# Recognizing a helix and its neighboring loops on RelE

The site on the bacterial addiction module toxin RelE posed a mixed chemical problem. Aliphatic and aromatic side chains, which favor burial, lay among charged residues and a polar loop, which need hydrogen-bonding partners once water is displaced. A 66-residue minibinder had to accommodate both.

Target sequence: MISYERLSTFDKEFKKLFKKYRSLNEDLTVFKDALELFPCGQSNNSQIVNDSGNVKIIKSRLFCRYLRGSTLRIVYAYHQNENLICFLEIYFKGQKENEDRSRIKAYLSELTK

Starting binder: QKFSEEFQRKFGLIALSILLFVLRLFKKDYRKVSAEEVYKLVSKDYSEEMASLIGNNYDEFKEGLQ

The predicted pose of the binder on its target:
């Protein structure tokens, strides 16, 4: 069973989206259930954006019940040895093209201390 | 792992999320839910393309859960 953590920046982003899309708490629960089966990998819906051995950073499309067309993106770190997922970022594809690479870099830098 | 990398690539987290959500709506054991029941609901609420993807892979999904 996967352990879940989240960055405070993710929480702020999630809270903003939840104000508009009230299903997101349940949608994230369904996403966690999917992650228990498919914790990492590449598909049409997900991409490994950084691979540092034990830790992979994955960007995935996120299913949202009230959004057709899968415009939400969620970024997470999968710690394979610890079986742990940390949620790093959530955003609309239309408002930003790509994930916050500085956030990812900072996160990975903290792991090597 | 319950599922091969090939299955994970073709099915993906979106289709899996939709399937898991839909199975919750039936409120019965997934083994008692038929591929036709899943197909019908996904086709109605999402798309024929998604319904075909999920329906064609539903038996393999159930085998992977055992």
């Amino acid at each position: 069973m996967i352990s879940y953590e989240r960055l405070s920046t993710f929480d702020k982003e999630f809270k903003k989206l939840f104000k508009k899309y009230r299903s997101l708490n349940e949608d994230l629960t369904v996403f966690k259930d999917a992650l228990e089966l498919f914790p990492c990998g590449q598909s049409n819906n997900s991409q490994i954006v950084n691979d540092s051995g034990n830790v992979k950073i994955i960007k995935s499309r996120l299913f949202c019940r009230y959004l057709r067309g899968s415009t939400l993106r969620i970024v997470y770190a999968y710690h394979q040895n610890e079986n742990l997922i940390c949620f790093l970022e959530i955003y609309f594809k239309g408002q930003k093209e790509n994930e916050d690479r500085s956030r990812i870099k900072a996160y990975l830098s903290e792991l090597t201390k | 792992q319950k599922f091969s990398e090939e299955f994970q690539r073709k099915f993906g987290l979106i289709a899996l999320s939709i399937l898991l959500f839909v199975l919750r709506l039936f409120k019965k054991d997934y083994r008692k839910v038929s591929a036709e029941e899943v197909y019908k609901l996904v086709s109605k609420d999402y798309s024929e393309e998604m319904a075909s993807l999920i329906g064609n892979n539903y038996d393999e999904f159930k085998e992977g859960l055992q």

All structures and changes in binding came from computation, and none was measured. Each mutant was built on, and compared with, the best binder so far, called the template.

## The helical face and adjoining loops

Following Q8->M, L13->I and F21->H, the complex was predicted to be far more stable. Binder M8 kept the contact with target F38, which its nonpolar chain plausibly suited better than an amide. I13 retained target F31, A34 and a backbone hydrogen bond to N45, trading F38 for packing on N45, while H21 added target V30 to R65. Binder F3 and F7 left F38, but Q1 reached it and K2 formed a backbone hydrogen bond with target L37. No mutation could be credited alone, and all three entered the template.

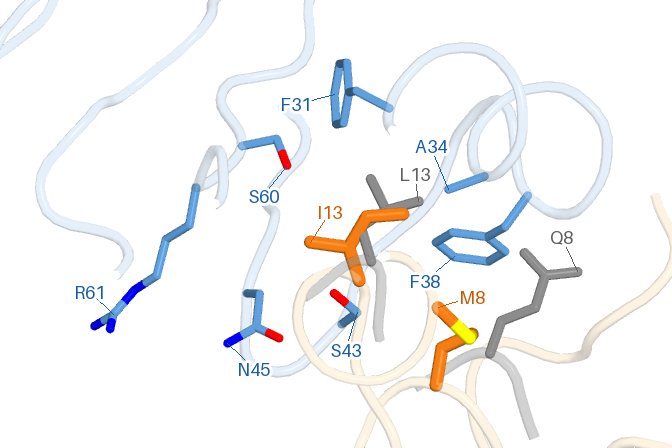
L13->I and Q8->M near target F31, A34, F38 and N45, with old side chains gray, new ones orange and target residues blue. Here and below, any dashes link polar atoms that lie close in one sampled model; the discussion ignores those that don't recur across predictions.

The computed comparison of F3->M, K10->R and A15->F with the template was strongly negative for binding. Binder M3 still lay against target L37 and gained a backbone hydrogen bond there, but K2 lost its own, and Q1 left target F38 and P39. Neither R10 nor F15 made substantial contact, so the displaced amino terminus was a possible cause.

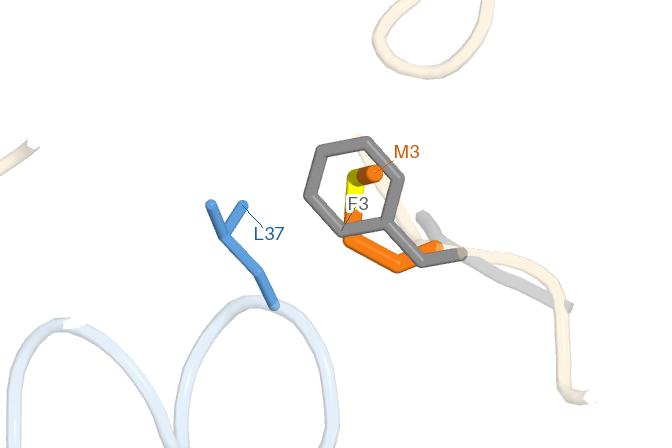
F3->M beside target L37.

With R9->S, I13->T and R24->F, the binder was expected to bind much worse, and no reliable pose emerged. Threonine put a hydroxyl where isoleucine had met target F31 and A34, and phenylalanine could not reproduce the salt bridge to target D33. Either could have been costly, as could shortening the side chain that had touched target S43.

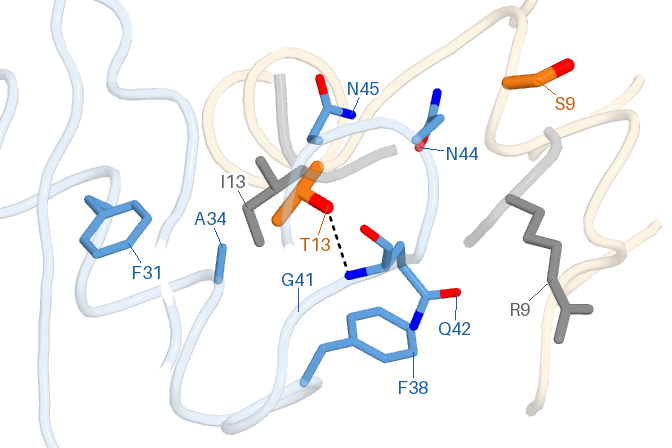
I13->T and R9->S near target F31, A34, Q42 and N45.

R9->Q with H21->F was predicted to enhance affinity. Binder Q9 maintained the contact with target S43 without arginine's charge. The restored F21 kept target V30 and R65 and added F63, perhaps because a less polar ring suited that patch. Although I13 no longer packed against target N45, this mutant became the template.

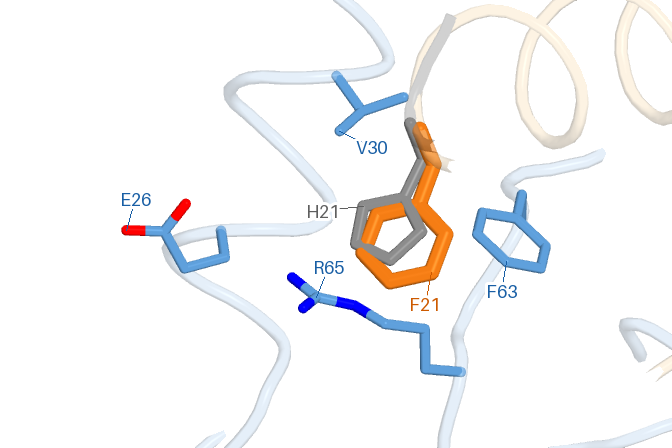
H21->F among target V30, F63 and R65.

## Around target A34 and L37

A15->K with L20->F was a probable severe impairment, leaving the binding mode unresolved. Binder L20 had fitted against target D33, A34 and L37, where a rigid ring may have been too bulky. A15 had only grazed target N45, so its contacts said little about the effect of lysine.

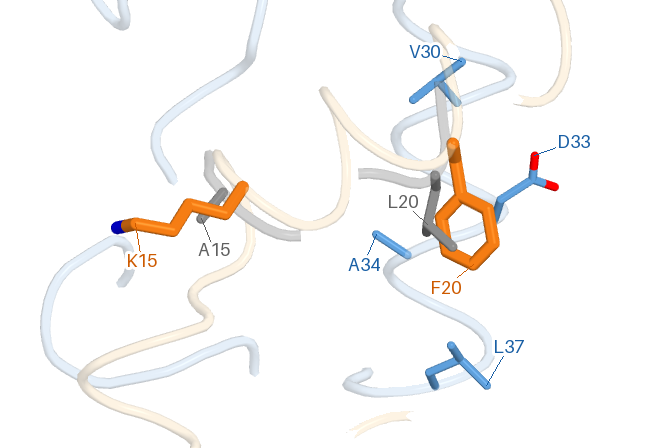
L20->F and A15->K near target D33, A34 and L37.

If tested, K2->Q, M8->I and L65->Y were expected to fall far behind the template. Binder Q2 lost hold of target L37, and Y65 scarcely reached it. I8 touched target L37 and F38 but gave up methionine's contact with S43 and backbone hydrogen bond with N44. With binder Q1 and E5 also losing contacts, new packing elsewhere apparently could not compensate for a loosened grip on the loop.

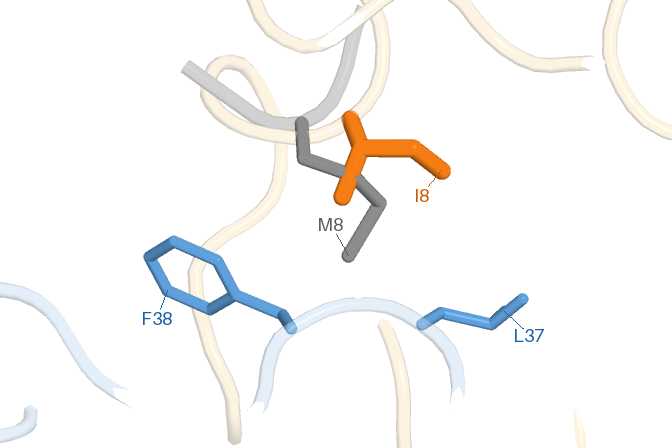
M8->I near target L37 and F38, with the old binder laid onto the new pose.

Following L16->A and L20->M, the modelled complex was much less stable and had no dependable geometry. Both binder leucines had covered target A34. Alanine removed nonpolar surface and methionine added flexibility, which together may have spoiled the fit over that small residue.

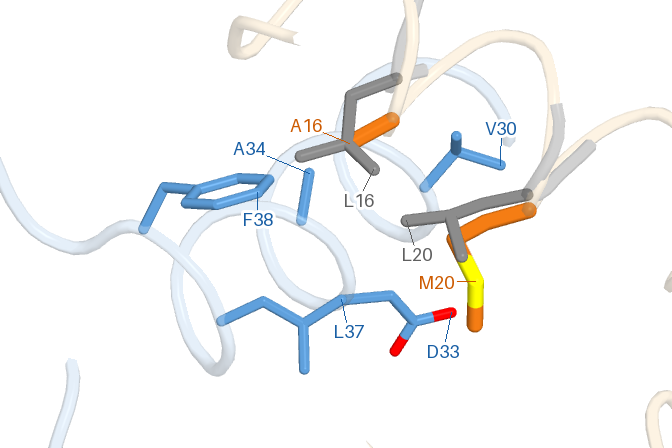
L20->M and L16->A near target D33, A34 and L37.

## The binder's amino-terminal segment

Computed against the template, F3->I with G12->A was sharply unfavorable, and the binder could not be placed with confidence. F3 had rested on target L37, while G12 had skimmed target S43, N44 and N45. Glycine permits tight approaches and unusual backbone angles, so even a methyl group might have disturbed this turn.

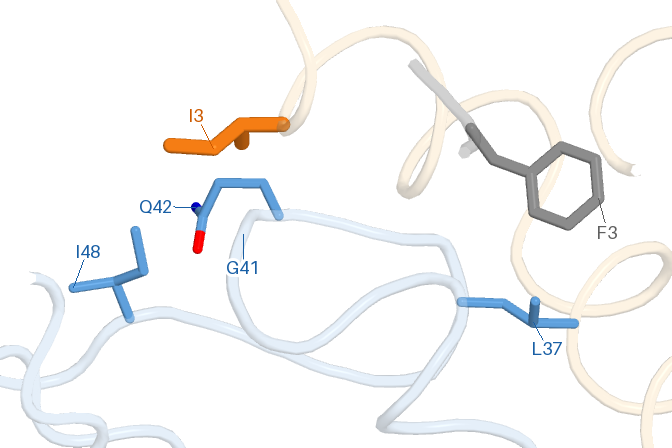
F3->I near target L37, with the mutant laid onto the template's pose.

With K2->W, G12->S and F21->Y, binding was predicted to be far poorer, again without a credible pose. The mutant replaced the lysine on target L37, filled the glycine position, and added a hydroxyl to the ring near target V30 and F63. Their separate costs were unknown.

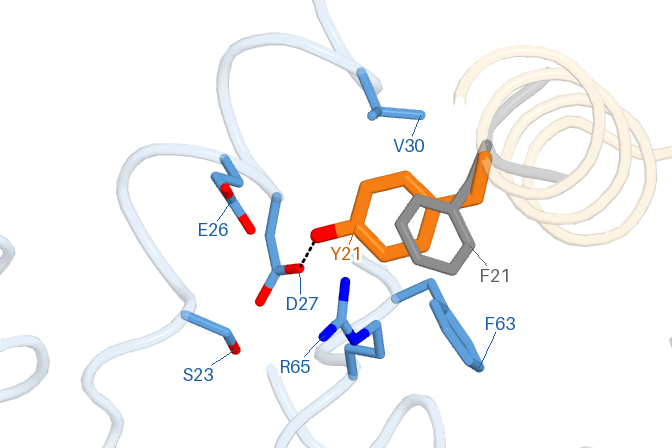
F21->Y near target V30, F63 and R65.

F3->Y, E5->D and L16->A were predicted to reduce affinity greatly. Binder E5 had touched target F38, G41 and Q42 and hydrogen-bonded to the Q42 backbone; aspartate, one methylene shorter, held none of these. Y3 and A16 shifted from target L37 and A34, respectively, to F38, and binder Q1 and K2 lost their anchoring contacts. The loop seemed to require reach as well as polarity.

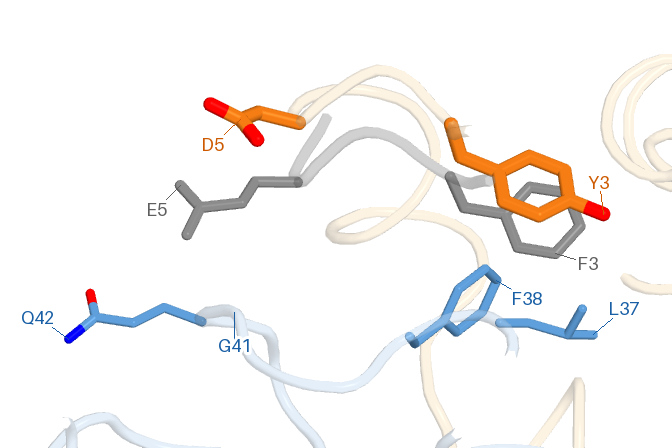
E5->D and F3->Y near target L37, F38, G41 and Q42.

E5->R, R24->W and Y46->I amounted to a probable large impairment, with no trustworthy placement. They removed the carboxylate near target Q42, the charge paired with target D33 and a ring on target F63. Any of these losses could have mattered.

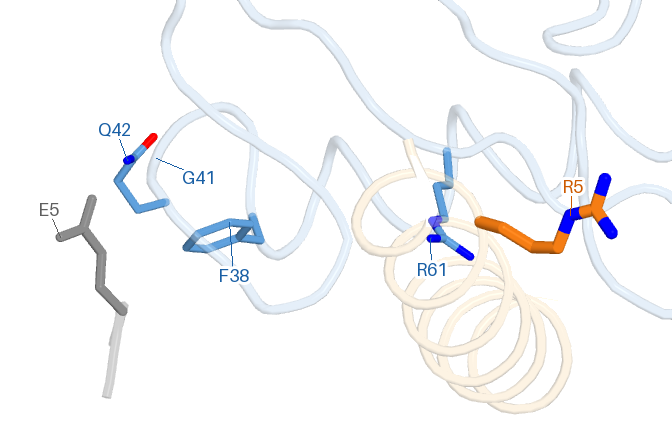
E5->R near target F38, G41 and Q42, with the mutant laid onto the template's pose.

## Binder helix 2 and its flanks

In a test, K2->F, I13->S and S17->M would be expected to trail the template badly; their pose remained uncertain. Serine withdrew hydrophobic surface from target F31, methionine may have crowded target F63, and the lysine on target L37 was again absent.

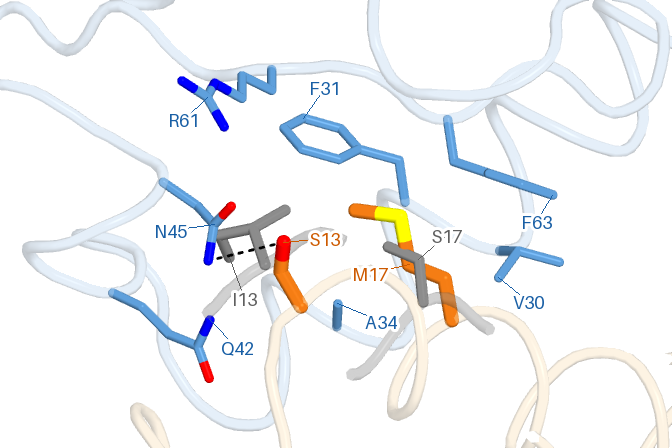
I13->S and S17->M near target F31, N45 and F63.

Following Q1->K, I13->V and F21->G, the complex was predicted to be about equally stable, and the template was retained. Binder K1 kept target F38 and P39, and V13 kept target F31 and the hydrogen bond to N45. G21 lost target F63 and R65 and merely brushed V30. The ring thus appeared dispensable here, though a new backbone hydrogen bond from binder F3 to target L37 may have offset its loss.

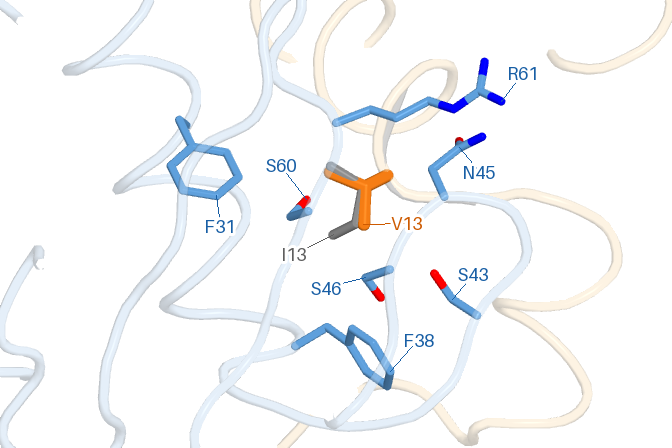
I13->V near target F31 and N45.

For K2->S, I18->L and L20->M, the computed outcome was heavily negative, with no well-defined complex. Binder K2 and L20 had both met target L37, and I18 had met target F63. The latter two mutations preserved hydrophobicity, hinting that shape mattered, although the lost lysine could also have been responsible.

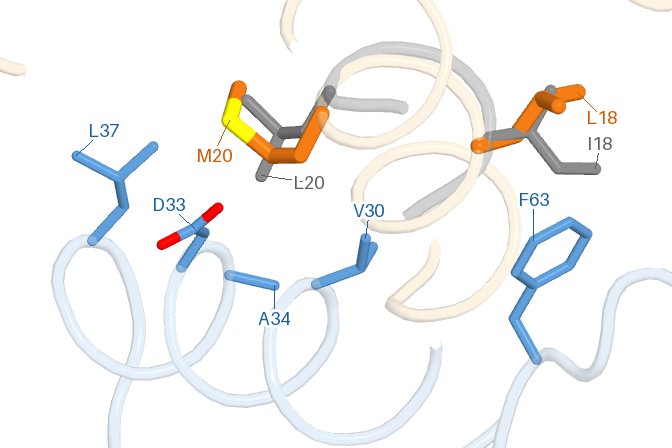
L20->M and I18->L near target A34, L37 and F63.

With Q1->F, Q9->Y and L20->D, the binder was expected to bind far worse, and its position was indeterminate. Aspartate brought negative charge toward target D33 and nonpolar A34 and L37, a likely mismatch. The new rings replaced amides that had touched target F38, P39 and S43, with unknown effect.

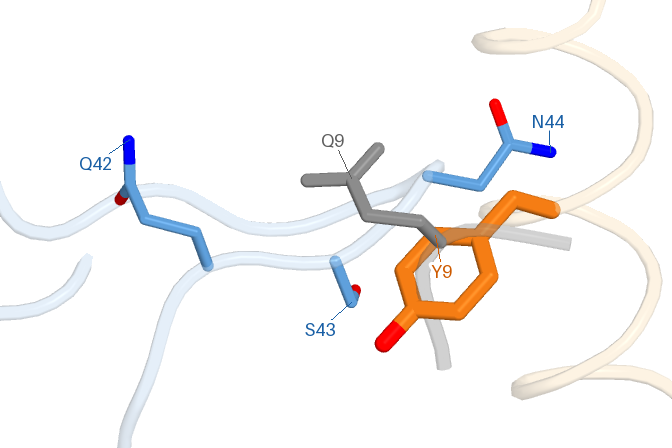
Q9->Y near target Q42, S43 and N44, with the mutant laid onto the template's pose.

M8->S, L16->I and Y46->F were predicted to weaken affinity severely, and no convincing pose was found. Serine probably lacked the length to span target F38 and S43, while isoleucine moved the branch point of the residue over target A34. Earlier contacts offered no specific role for the lost tyrosine hydroxyl.

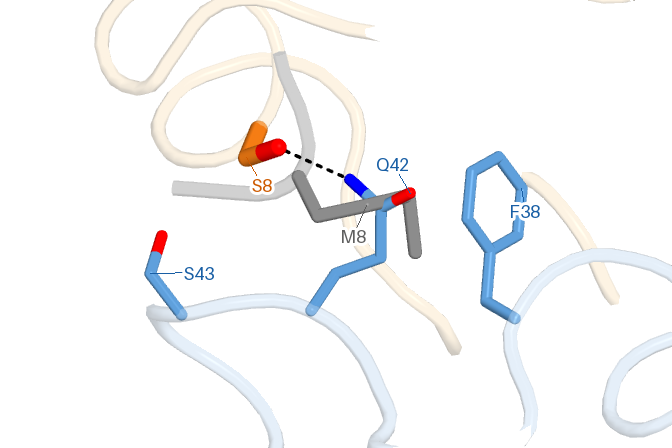
M8->S near target F38, Q42 and S43.

## What the site wanted

The best design carried Q8->M, R9->Q and L13->I, and was predicted to bind far better than the starting binder.

Final binder: QKFSEEFMQKFGIIALSILLFVLRLFKKDYRKVSAEEVYKLVSKDYSEEMASLIGNNYDEFKEGLQ

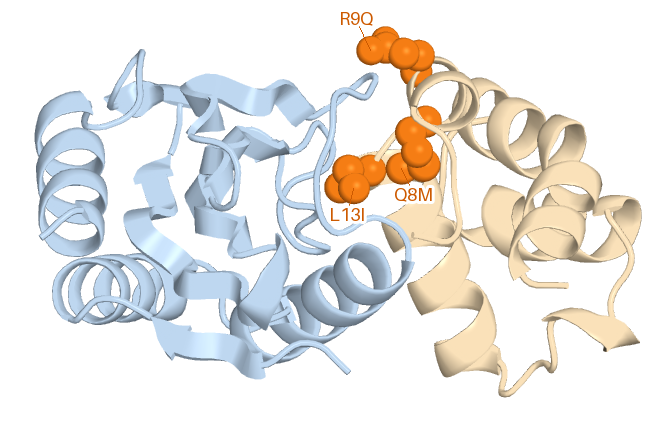
The final complex, with the target pale blue, the binder pale orange and side chains differing from the start as orange spheres.

Because mutations always came in groups, each positional preference remained an inference. Against the target's helix, the predictions favored isoleucine or valine at binder position 13 on F31, leucines at 16 and 20 over A34, and arginine at 24 opposite D33. Along the target's loop from L37 to N45, they favored binder K2 and F3, a long acidic E5, a flexible nonpolar M8 and a glycine at 12, with backbone hydrogen bonds from positions 2, 8, 13 and 14. Binder I14, S17, I18 and Y46 covered target F63, while positions 1 and 21 allowed some latitude.

The predictions argued against hydroxyl side chains at binder position 13, shorter residues at 5 or 8, loss of the salt bridge, and changes in size, shape or charge at 16 and 20.